Editing an antibody Fv against a Paenibacillus acetyltransferase

The target is a GNAT family N-acetyltransferase from Paenibacillus, possibly a single domain of it. The structures and binding effects described here are predictions, not measurements, and may be mistaken.

Target sequence: MQIQNENGRFFVANDGKDLAEITYSLDKEAGELVIDHTRVSEELRGQGTGQELVRAVVDKARNENLKIVPVCSYAAHQFEKHPEYKDVLSGNTGGRA

Starting Fv: VH: QVQLVQSGAEVKKPGSSVKVSCKASGGTSSNYLISWVRQAPGQGLEWMGWITLRDGTTNYAQKFQGRVIITADESSNTAYMELNSLKSEDTAVYYCAKSYAFYKDSPFFGFGSEFRIWGQGTMVTVSS VL: DIVLTQTPLSLPVSLGDQASISCRSSQSVEGFLGLDGLHWYLQKPGQSPKLLIYKGSFRFSGVPDRFSGSGSGTDFTLKISRVEAEDLGVYFCSQSDEDGRSTFGAGTKLELK

Co-folded model of the target and the binder:
């Protein structure tokens, strides 16, 4: 599965059609990525694509020293399932030393 | 930059109503929870209620239930707070404030909704 | 409703002093993932409140590192390591419950002796 990135989103496309995406916005003053929406088409369901999209945003936050605000419910539940993401959760003390 | 700009000061008579506006700019309004908080002269802060701009869902403090109506106009990115049956003790500065609006099925719903951005405040004076 | 009790209500200081403000909640404000739903605001004279500390201990963007928050559960403290003139004003703690209802402490006025 090849995840692509362009301004404000990570996505999976085939033949010019988006099959899955996660969208975010950057709040530069707060140093935060706000996850707005996650969508996975029926063709990709059951393949872990949504989890990989959230991970891509988590990796971006780690690499750029940002925190995440998971407004999107899917992303919020991924933080529940993945305690290792807590280092980039906005308002959490469990950061990297 | 998210900014909240409120309507101007008002002087009202007891028994009347007031409607204060709060226009949001510089961000994605579907993610906004707009709260209304008031402060009587020399007093502390008192939460009145909130509205989610995404779907117009509201929640009111018990004290104001039946007197306050909070609405939104998505086309203008504006929230409104209307307070009815005004009394002299309603004299206060009325603030709007923005938090992120988590969905009801999110484990973050309701918790930790800190007021990140505040409007400049609107003075409402209720006098004879 | 969750009641927040701030002490002291008035805190006279000299510039350069350390200041400490307490906020106690009538119920635990611990939420999801152990985050505390307790926040601190400063209202300077003639201004709107501004967020200082959120979720118990995190400084909001642009807040100087002389401000720190600590505590958990029901007992929280805001500390200022060296008070400056721009820090004068009224400090409020706040919480939101699981229904999104908020309450505020009564405020602590930080003022010069």
């Amino acid at each position: 599965m090849q995840i692509q990135n362009e301004n404000g989103r990570f996505f999976v496309a085939n033949d010019g059609k988006d099959l899955a995406e996660i969208t975010y916005s950057l709040d530069k003053e707060a140093g935060e990525l706000v996850i707005d929406h996650t969508r996975v088409s029926e063709e990709l369901r059951g393949q872990g694509t949504g989890q990989e999209l959230v991970r891509a945003v988590v990796d971006k936050a780690r690499n750029e020293n940002l925190k995440i605000v998971p407004v999107c419910s899917y992303a919020a539940h991924q933080f529940e399932k993945h305690p290792e993401y807590k280092d980039v959760l906005s308002g959490n003390t469990g950061g990297r030393a | 930059q998210v900014q909240l700009v409120q309507s101007g000061a008002e002087v009202k008579k007891p028994g009347s109503s007031v409607k204060v506006s709060c226009k949001a700019s510089g961000g994605t309004s579907s993610n906004y929870l707009i709260s209304w908080v008031r402060q009587a002269p020399g007093q502390g802060l008192e939460w009145m209620g909130w509205i989610t701009l995404r779907d117009g869902t509201t929640n009111y403090a018990q004290k104001f239930q039946g007197r306050v109506i909070i609405t939104a106009d998505e086309s203008s990115n504006t929230a409104y707070m209307e307070l009815n049956s005004l009394k002299s003790e309603d004299t206060a500065v009325y603030y709007c404030a923005k938090s992120y609006a988590f969905y009801k099925d999110s484990p973050f719903f309701g918790f930790g909704s800190e007021f990140r951005i505040w409007g400049q405040g609107t003075m409402v004076t209720v006098s004879s | 409703d969750i009641v927040l009790t701030q002490t002291p209500l008035s805190l006279p200081v000299s510039l350069g002093d350390q200041a400490s403000i307490s906020c106690r909640s009538s119920q635990s404000v611990e939420g999801f993932l152990g985050l505390d739903g307790l926040h601190w605001y400063l209202q300077k004279p003639g201004q709107s409140p501004k967020l200082l500390i959120y979720k118990g201990s995190f400084r909001f963007s642009g807040v100087p590192d002389r401000f720190s928050g600590s505590g958990s559960g029901t007992d929280f403290t805001l500390k200022i390591s060296r008070v400056e003139a721009e820090d004068l004003g009224v400090y409020f703690c706040s919480q939101s419950d699981e229904d999104g209802r908020s309450t505020f402490g009564a405020g602590t006025k930080l003022e010069l002796k």

The site spans strand residues including Glu32, Val34 and Val69 through Val71, helical residues from Ser73 to Lys86, and loops around Glu29 and Leu89 through Thr93. Binder residues carry H: or L: for the heavy or light chain, numbered sequentially along each, and unprefixed residues are the target's. Each candidate is made from and compared with the reference, the best design so far.

The first candidate combines L:Phe32Lys in CDR-L1, where the ring lies against Glu80, with L:Arg101Leu in CDR-L3, which has no steady contact. It scores above the start and becomes the reference. The lysine only grazes Glu80 and the leucine stays clear, but H:Tyr100 gains a hydrogen bond to Glu32, H:Pro107 reaches Glu80 and H:Asn31 reaches Val34. The gain may be indirect, and cannot be assigned to either edit.

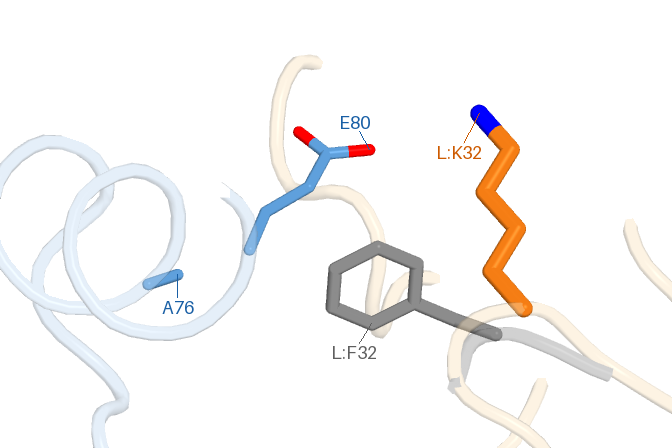
L:Phe32Lys near Ala76 and Glu80, with the old side chain gray, the new one orange and target residues blue. These views use one predicted model apiece and draw its polar contacts as dashes; only those that persist from model to model count as bonds in the text.

H:Tyr103Met replaces a CDR-H3 ring that rests on Val71. The modelled interaction gets weaker. Methionine merely brushes Ser73, and H:Asn31 loses Val34. A flexible chain probably covers the valine less well than a flat ring.

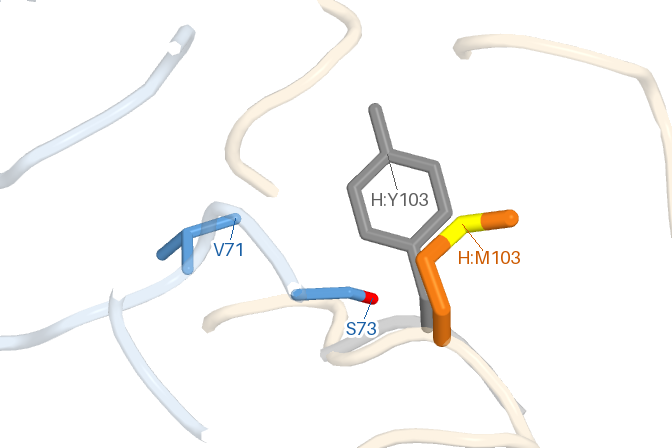
H:Tyr103Met with Val71 and Ser73.

H:Arg54Phe in CDR-H2 and L:Ser57Arg in CDR-L2 change residues that skim Val71 and Thr93, respectively. The pair is predicted to weaken binding greatly. The new arginine lies against Thr93, but the phenylalanine finds no partner, H:Asn31 loses Val34 and H:Tyr103 loses Val71. Added contact at the edge apparently cannot offset looser packing on the strands.

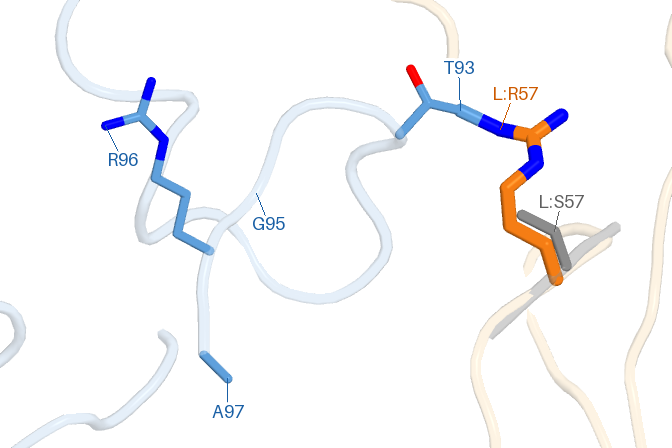
L:Ser57Arg beside Thr93, Gly95, Arg96 and Ala97.

L:Phe58Asn removes a CDR-L2 ring lying along Gly91, Asn92 and Thr93. It is expected to enhance affinity and is carried forward. Asparagine stays against Gly91 and hydrogen-bonds to its backbone. Glycine leaves its main chain exposed, which likely suits a small amide better than a hydrophobic ring.

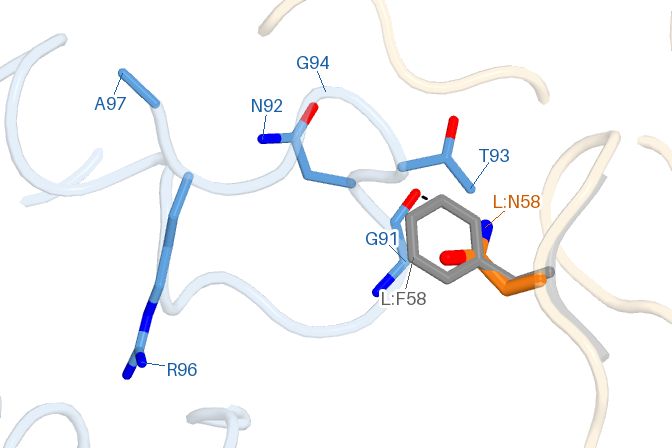
L:Phe58Asn with the stretch from Gly91 to Gly94.

Next, H:Asp105Asn neutralizes a CDR-H3 residue that hydrogen-bonds to Ser73 and, through backbone, to His77, while L:Asn58Phe replaces the amide bonded to Gly91. This candidate scores below the reference. H:Asn105 keeps the aspartate's bonds, but the restored ring trades the Gly91 bond for its old packing, and H:Tyr100 loses a hydrogen bond to Asp27. The reversal could explain the drop, leaving the value of the charge unsettled.

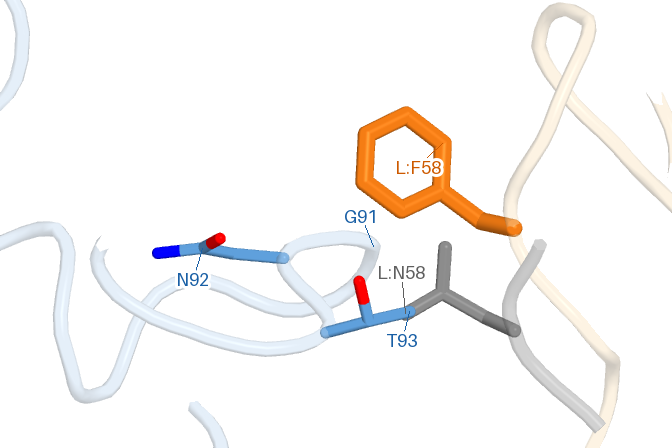
L:Asn58Phe with Gly91, Asn92 and Thr93.

H:Asp105Tyr changes the same partner of Ser73 and His77, and L:Ser61Phe replaces a CDR-L2 hydroxyl bonded to the Glu29 backbone. Binding is predicted to be much weaker. The tyrosine hardly reaches His77, the phenylalanine lies over Glu29 and Ala30, and neither keeps the original hydrogen bonds. H:Tyr103 also shifts from Val71 to Ser73. Bulky rings seem poor substitutes for these short polar links, though their separate costs are unknown.

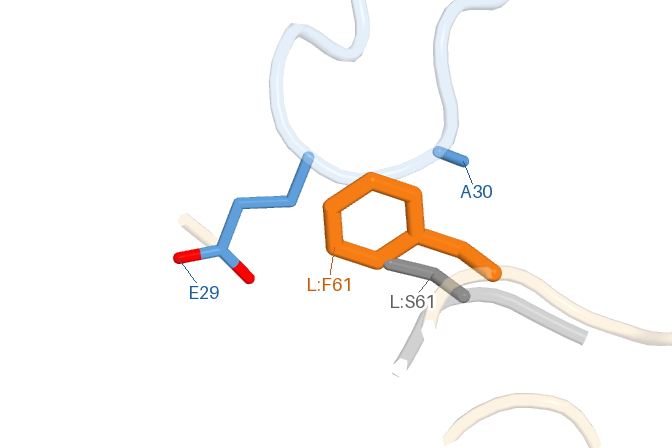
L:Ser61Phe next to Glu29 and Ala30.

H:Tyr103Thr, L:Lys32Leu and L:Ser61Gly alter residues that cover Val71, graze Glu80 and bond to Glu29, respectively. The result scores far below the reference. Each new residue makes only glancing contact, L:Leu33 loses Glu80, and L:Tyr54 loses its hydrogen bond to Ser90. Removing the ring and hydroxyl probably loosens separate parts of the interface at once.

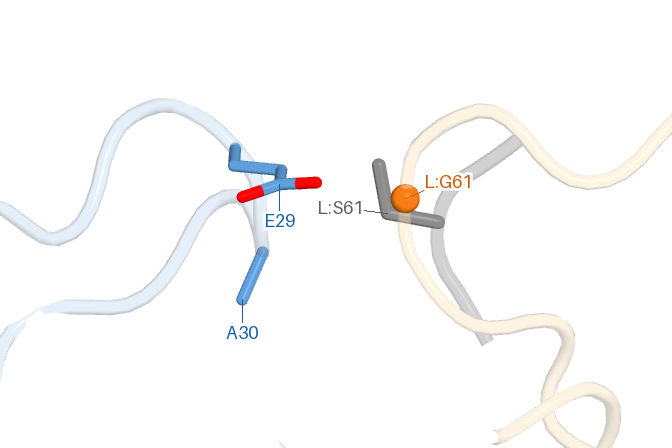
L:Ser61Gly with Glu29 and Ala30.

L:Glu30Val changes a CDR-L1 residue with no lasting target contact. Predicted binding is about the same, and the reference stays. Valine also makes no contact, so this position seems to matter little.

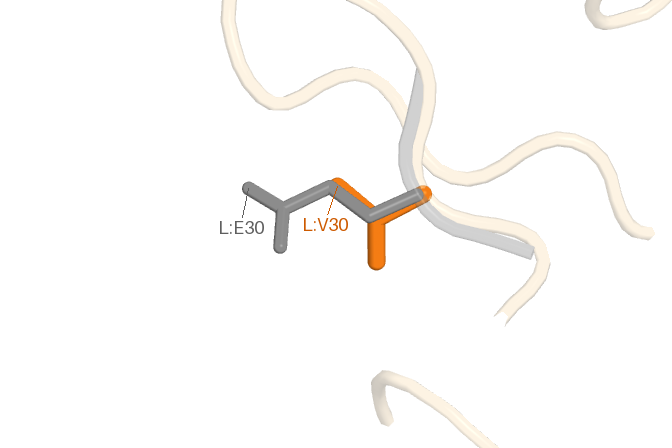
L:Glu30Val, with no target residue near enough to draw.

H:Ala101Phe enlarges a CDR-H3 residue that just reaches Val71. It is expected to reduce affinity. The ring gets no better hold on Val71, while H:Tyr103 loses that residue and L:Tyr54 loses its packing against Gly91. The extra bulk may displace its neighbours.

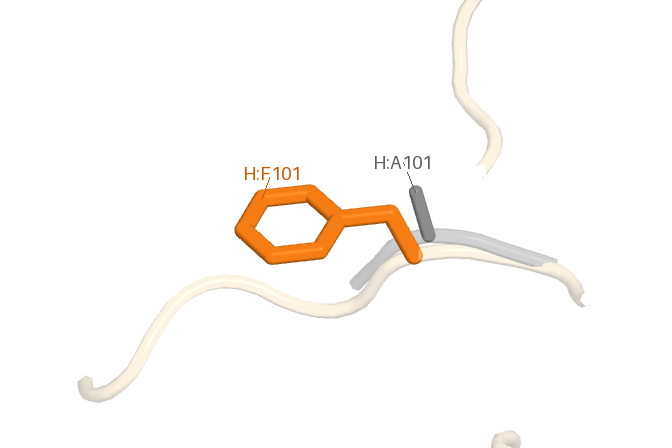
H:Ala101Phe, with no target residue within drawing range.

H:Phe108Leu shrinks a CDR-H3 side chain touching Pro70, Ala76 and Leu89. With it come H:Ser113Ile in the same loop and L:Asp99Ser in CDR-L3, both at positions without steady contact. This candidate is predicted to bind more tightly and becomes the reference. H:Leu108 keeps only Pro70, L:Leu33 now reaches Leu89, and the other edited residues remain off the target. H:Tyr100 loses its Asp27 bond. The smaller side chain may let the light chain settle closer, but no edit is tested alone.

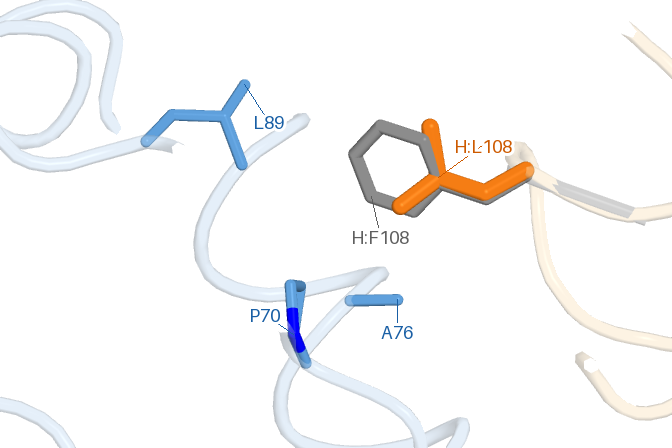
H:Phe108Leu among Pro70, Ala76 and Leu89.

H:Phe102Val replaces the CDR-H3 ring spanning Val69, Pro70 and Val71, and L:Tyr54Val replaces a framework ring against Gly91. Together they weaken the modelled interaction. Neither valine holds a contact, and L:Leu33 loses Lys86. New hydrogen bonds from H:Asn31 to Asp36 and from H:Tyr100 to Asp27 apparently do not repay the lost packing.

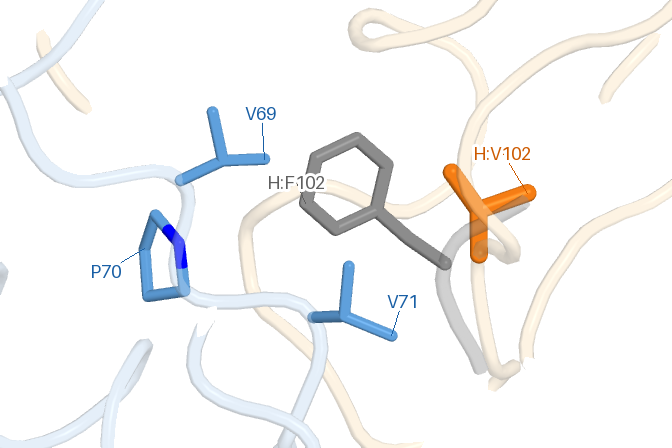
H:Phe102Val with Val69, Pro70 and Val71.

H:Asn31Lys changes a CDR-H1 residue touching Val71, while H:Tyr100Trp changes a CDR-H3 ring that covers Val34 and Val69 and bonds to Glu32. The candidate scores about level with the reference and is not kept. Lysine leaves Val71 for a salt bridge with Asp36 and a hydrogen bond to Ser25. Tryptophan covers the same valines but gives up the Glu32 bond, so gains and losses may cancel.

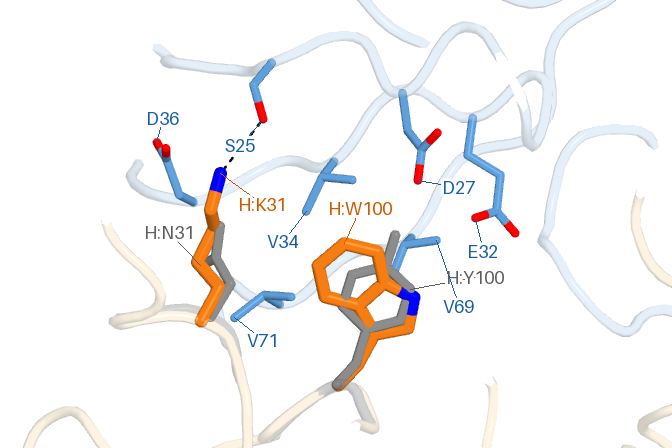
H:Tyr100Trp and H:Asn31Lys with Ser25, Glu32, Val34, Asp36, Val69 and Val71.

H:Lys104Pro, at a CDR-H3 position with no steady contact, is paired with L:Asn58Phe at the residue bonded to Gly91. The combination is predicted to bind more weakly. Proline stays off the target, and the ring touches Lys67 and Gly91 without the backbone bond, although L:Tyr54 gains a bond to Glu32. This again fits a preference for asparagine, though proline may also strain its loop.

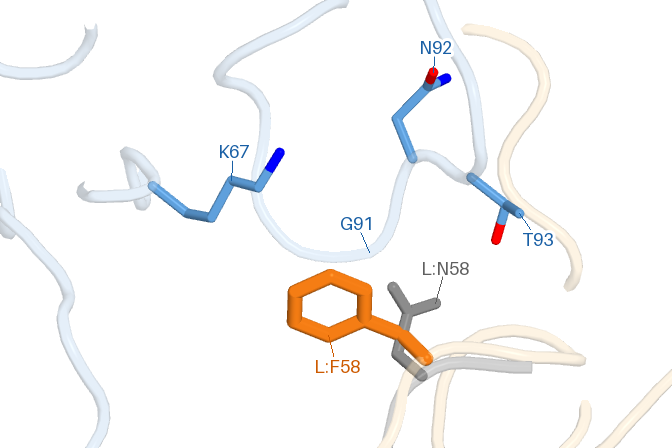
L:Asn58Phe with Lys67, Gly91, Asn92 and Thr93.

L:Lys32Arg swaps the cation that skims Glu80. Expected affinity is essentially unchanged, and the reference stands. Arginine does form a salt bridge with Glu80, but the cost of shedding water from both charges may cancel its benefit.

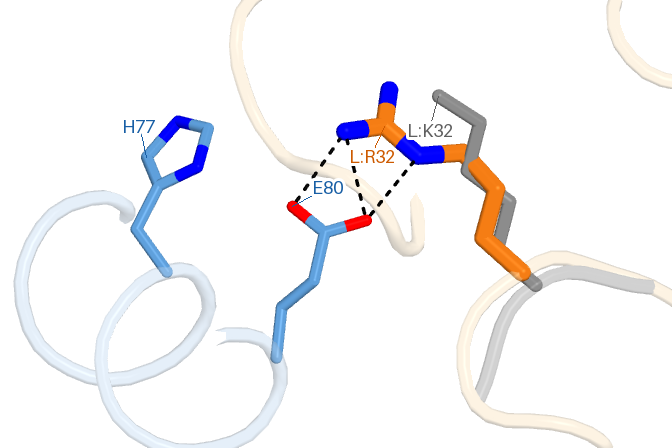
L:Lys32Arg near His77 and Glu80.

L:Leu33Trp enlarges a CDR-L1 residue nestled against Phe79, Glu80, Lys86 and Leu89. It comes with L:Asp36Gln, where the aspartate brushes Thr93, and L:Ser61Arg, where the serine bonds to Glu29. The candidate scores below the reference. Tryptophan finds no new partners, glutamine makes no contact, and arginine lies along Glu29 and Ala30 without the backbone bond. That loss is a plausible cause, and a new salt bridge from L:Lys32 to Glu80 does not rescue the design.

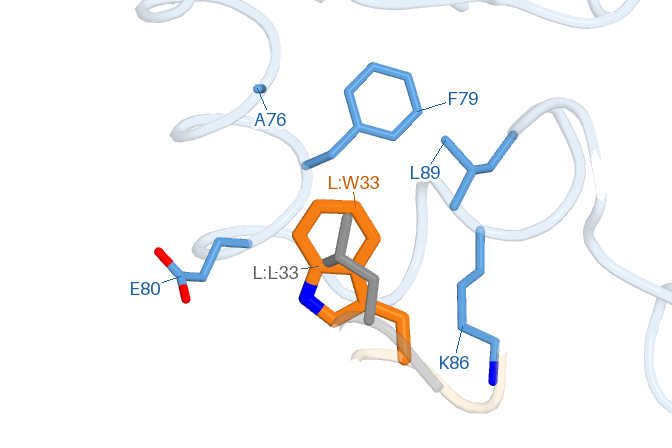
L:Leu33Trp with Ala76, Phe79, Glu80, Lys86 and Leu89.

H:Phe102Asp changes the ring over Val69 through Val71, H:Ser106Leu a CDR-H3 residue grazing Ser73, Ala76 and His77, and L:Ser61Asp the hydroxyl bonded to Glu29. The modelled interaction gets far weaker. H:Asp102 keeps Val71 and bonds to Ser73 but abandons Val69 and Pro70. The leucine makes no contact, H:Asp105 loses its His77 bond and H:Pro107 loses Ala76. L:Asp61 sits against Glu29 without a hydrogen bond. Charge on a hydrophobic patch and an acid beside an acid are both likely costs.

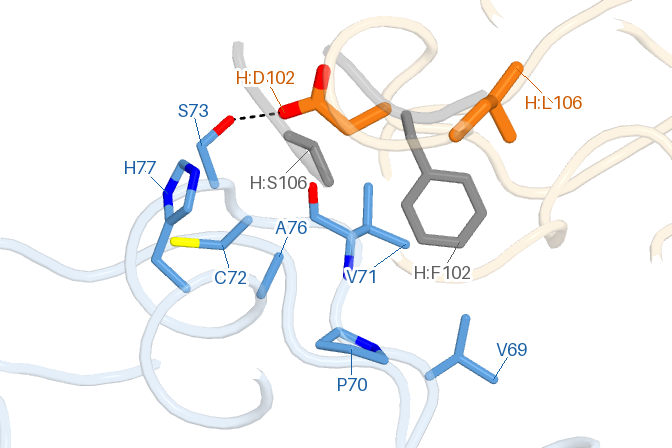
H:Phe102Asp and H:Ser106Leu with Val69 through Ser73, Ala76 and His77.

The best design overall carries L:Phe32Lys, L:Arg101Leu, L:Phe58Asn, H:Phe108Leu, H:Ser113Ile and L:Asp99Ser. It scores far above the start, and its predicted interface is confident.

Final Fv: VH: QVQLVQSGAEVKKPGSSVKVSCKASGGTSSNYLISWVRQAPGQGLEWMGWITLRDGTTNYAQKFQGRVIITADESSNTAYMELNSLKSEDTAVYYCAKSYAFYKDSPLFGFGIEFRIWGQGTMVTVSS VL: DIVLTQTPLSLPVSLGDQASISCRSSQSVEGKLGLDGLHWYLQKPGQSPKLLIYKGSNRFSGVPDRFSGSGSGTDFTLKISRVEAEDLGVYFCSQSDESGLSTFGAGTKLELK

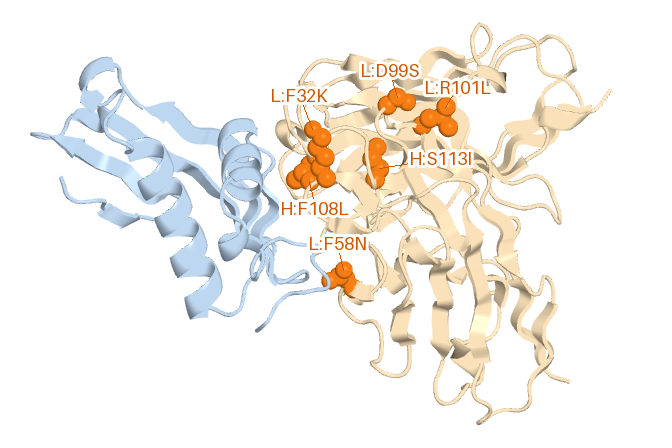
The final complex, with the target pale blue, the binder pale orange and side chains that differ from the start as orange spheres.

For this target, the predictions favor aromatic rings at H:100 and H:102 over the hydrophobic strand surface of Val34 and Val69 through Val71. They also prefer tyrosine to methionine at H:103, although its Val71 contact is not steady in the final model. Leucines suffice at H:108 against Pro70 and at L:33 against Phe79 and Leu89. H:Pro107 rests on the helix, L:Leu35, L:Tyr54 and L:Lys55 line the Gly91 loop, and H:Arg116 pairs with Glu32.

Around this packing, the predictions favor short polar side chains: asparagine at L:58 for the Gly91 backbone, serine at L:61 for the Glu29 backbone, and aspartate at H:105 for Ser73. The evidence is clearest for L:58, since the other two change only alongside further edits. The models argue against bulk at H:101, losing the ring at H:102, and trading backbone hydrogen bonds for larger side chains. Added salt bridges to Glu80 or Asp36 bring no predicted gain in the candidates that form them.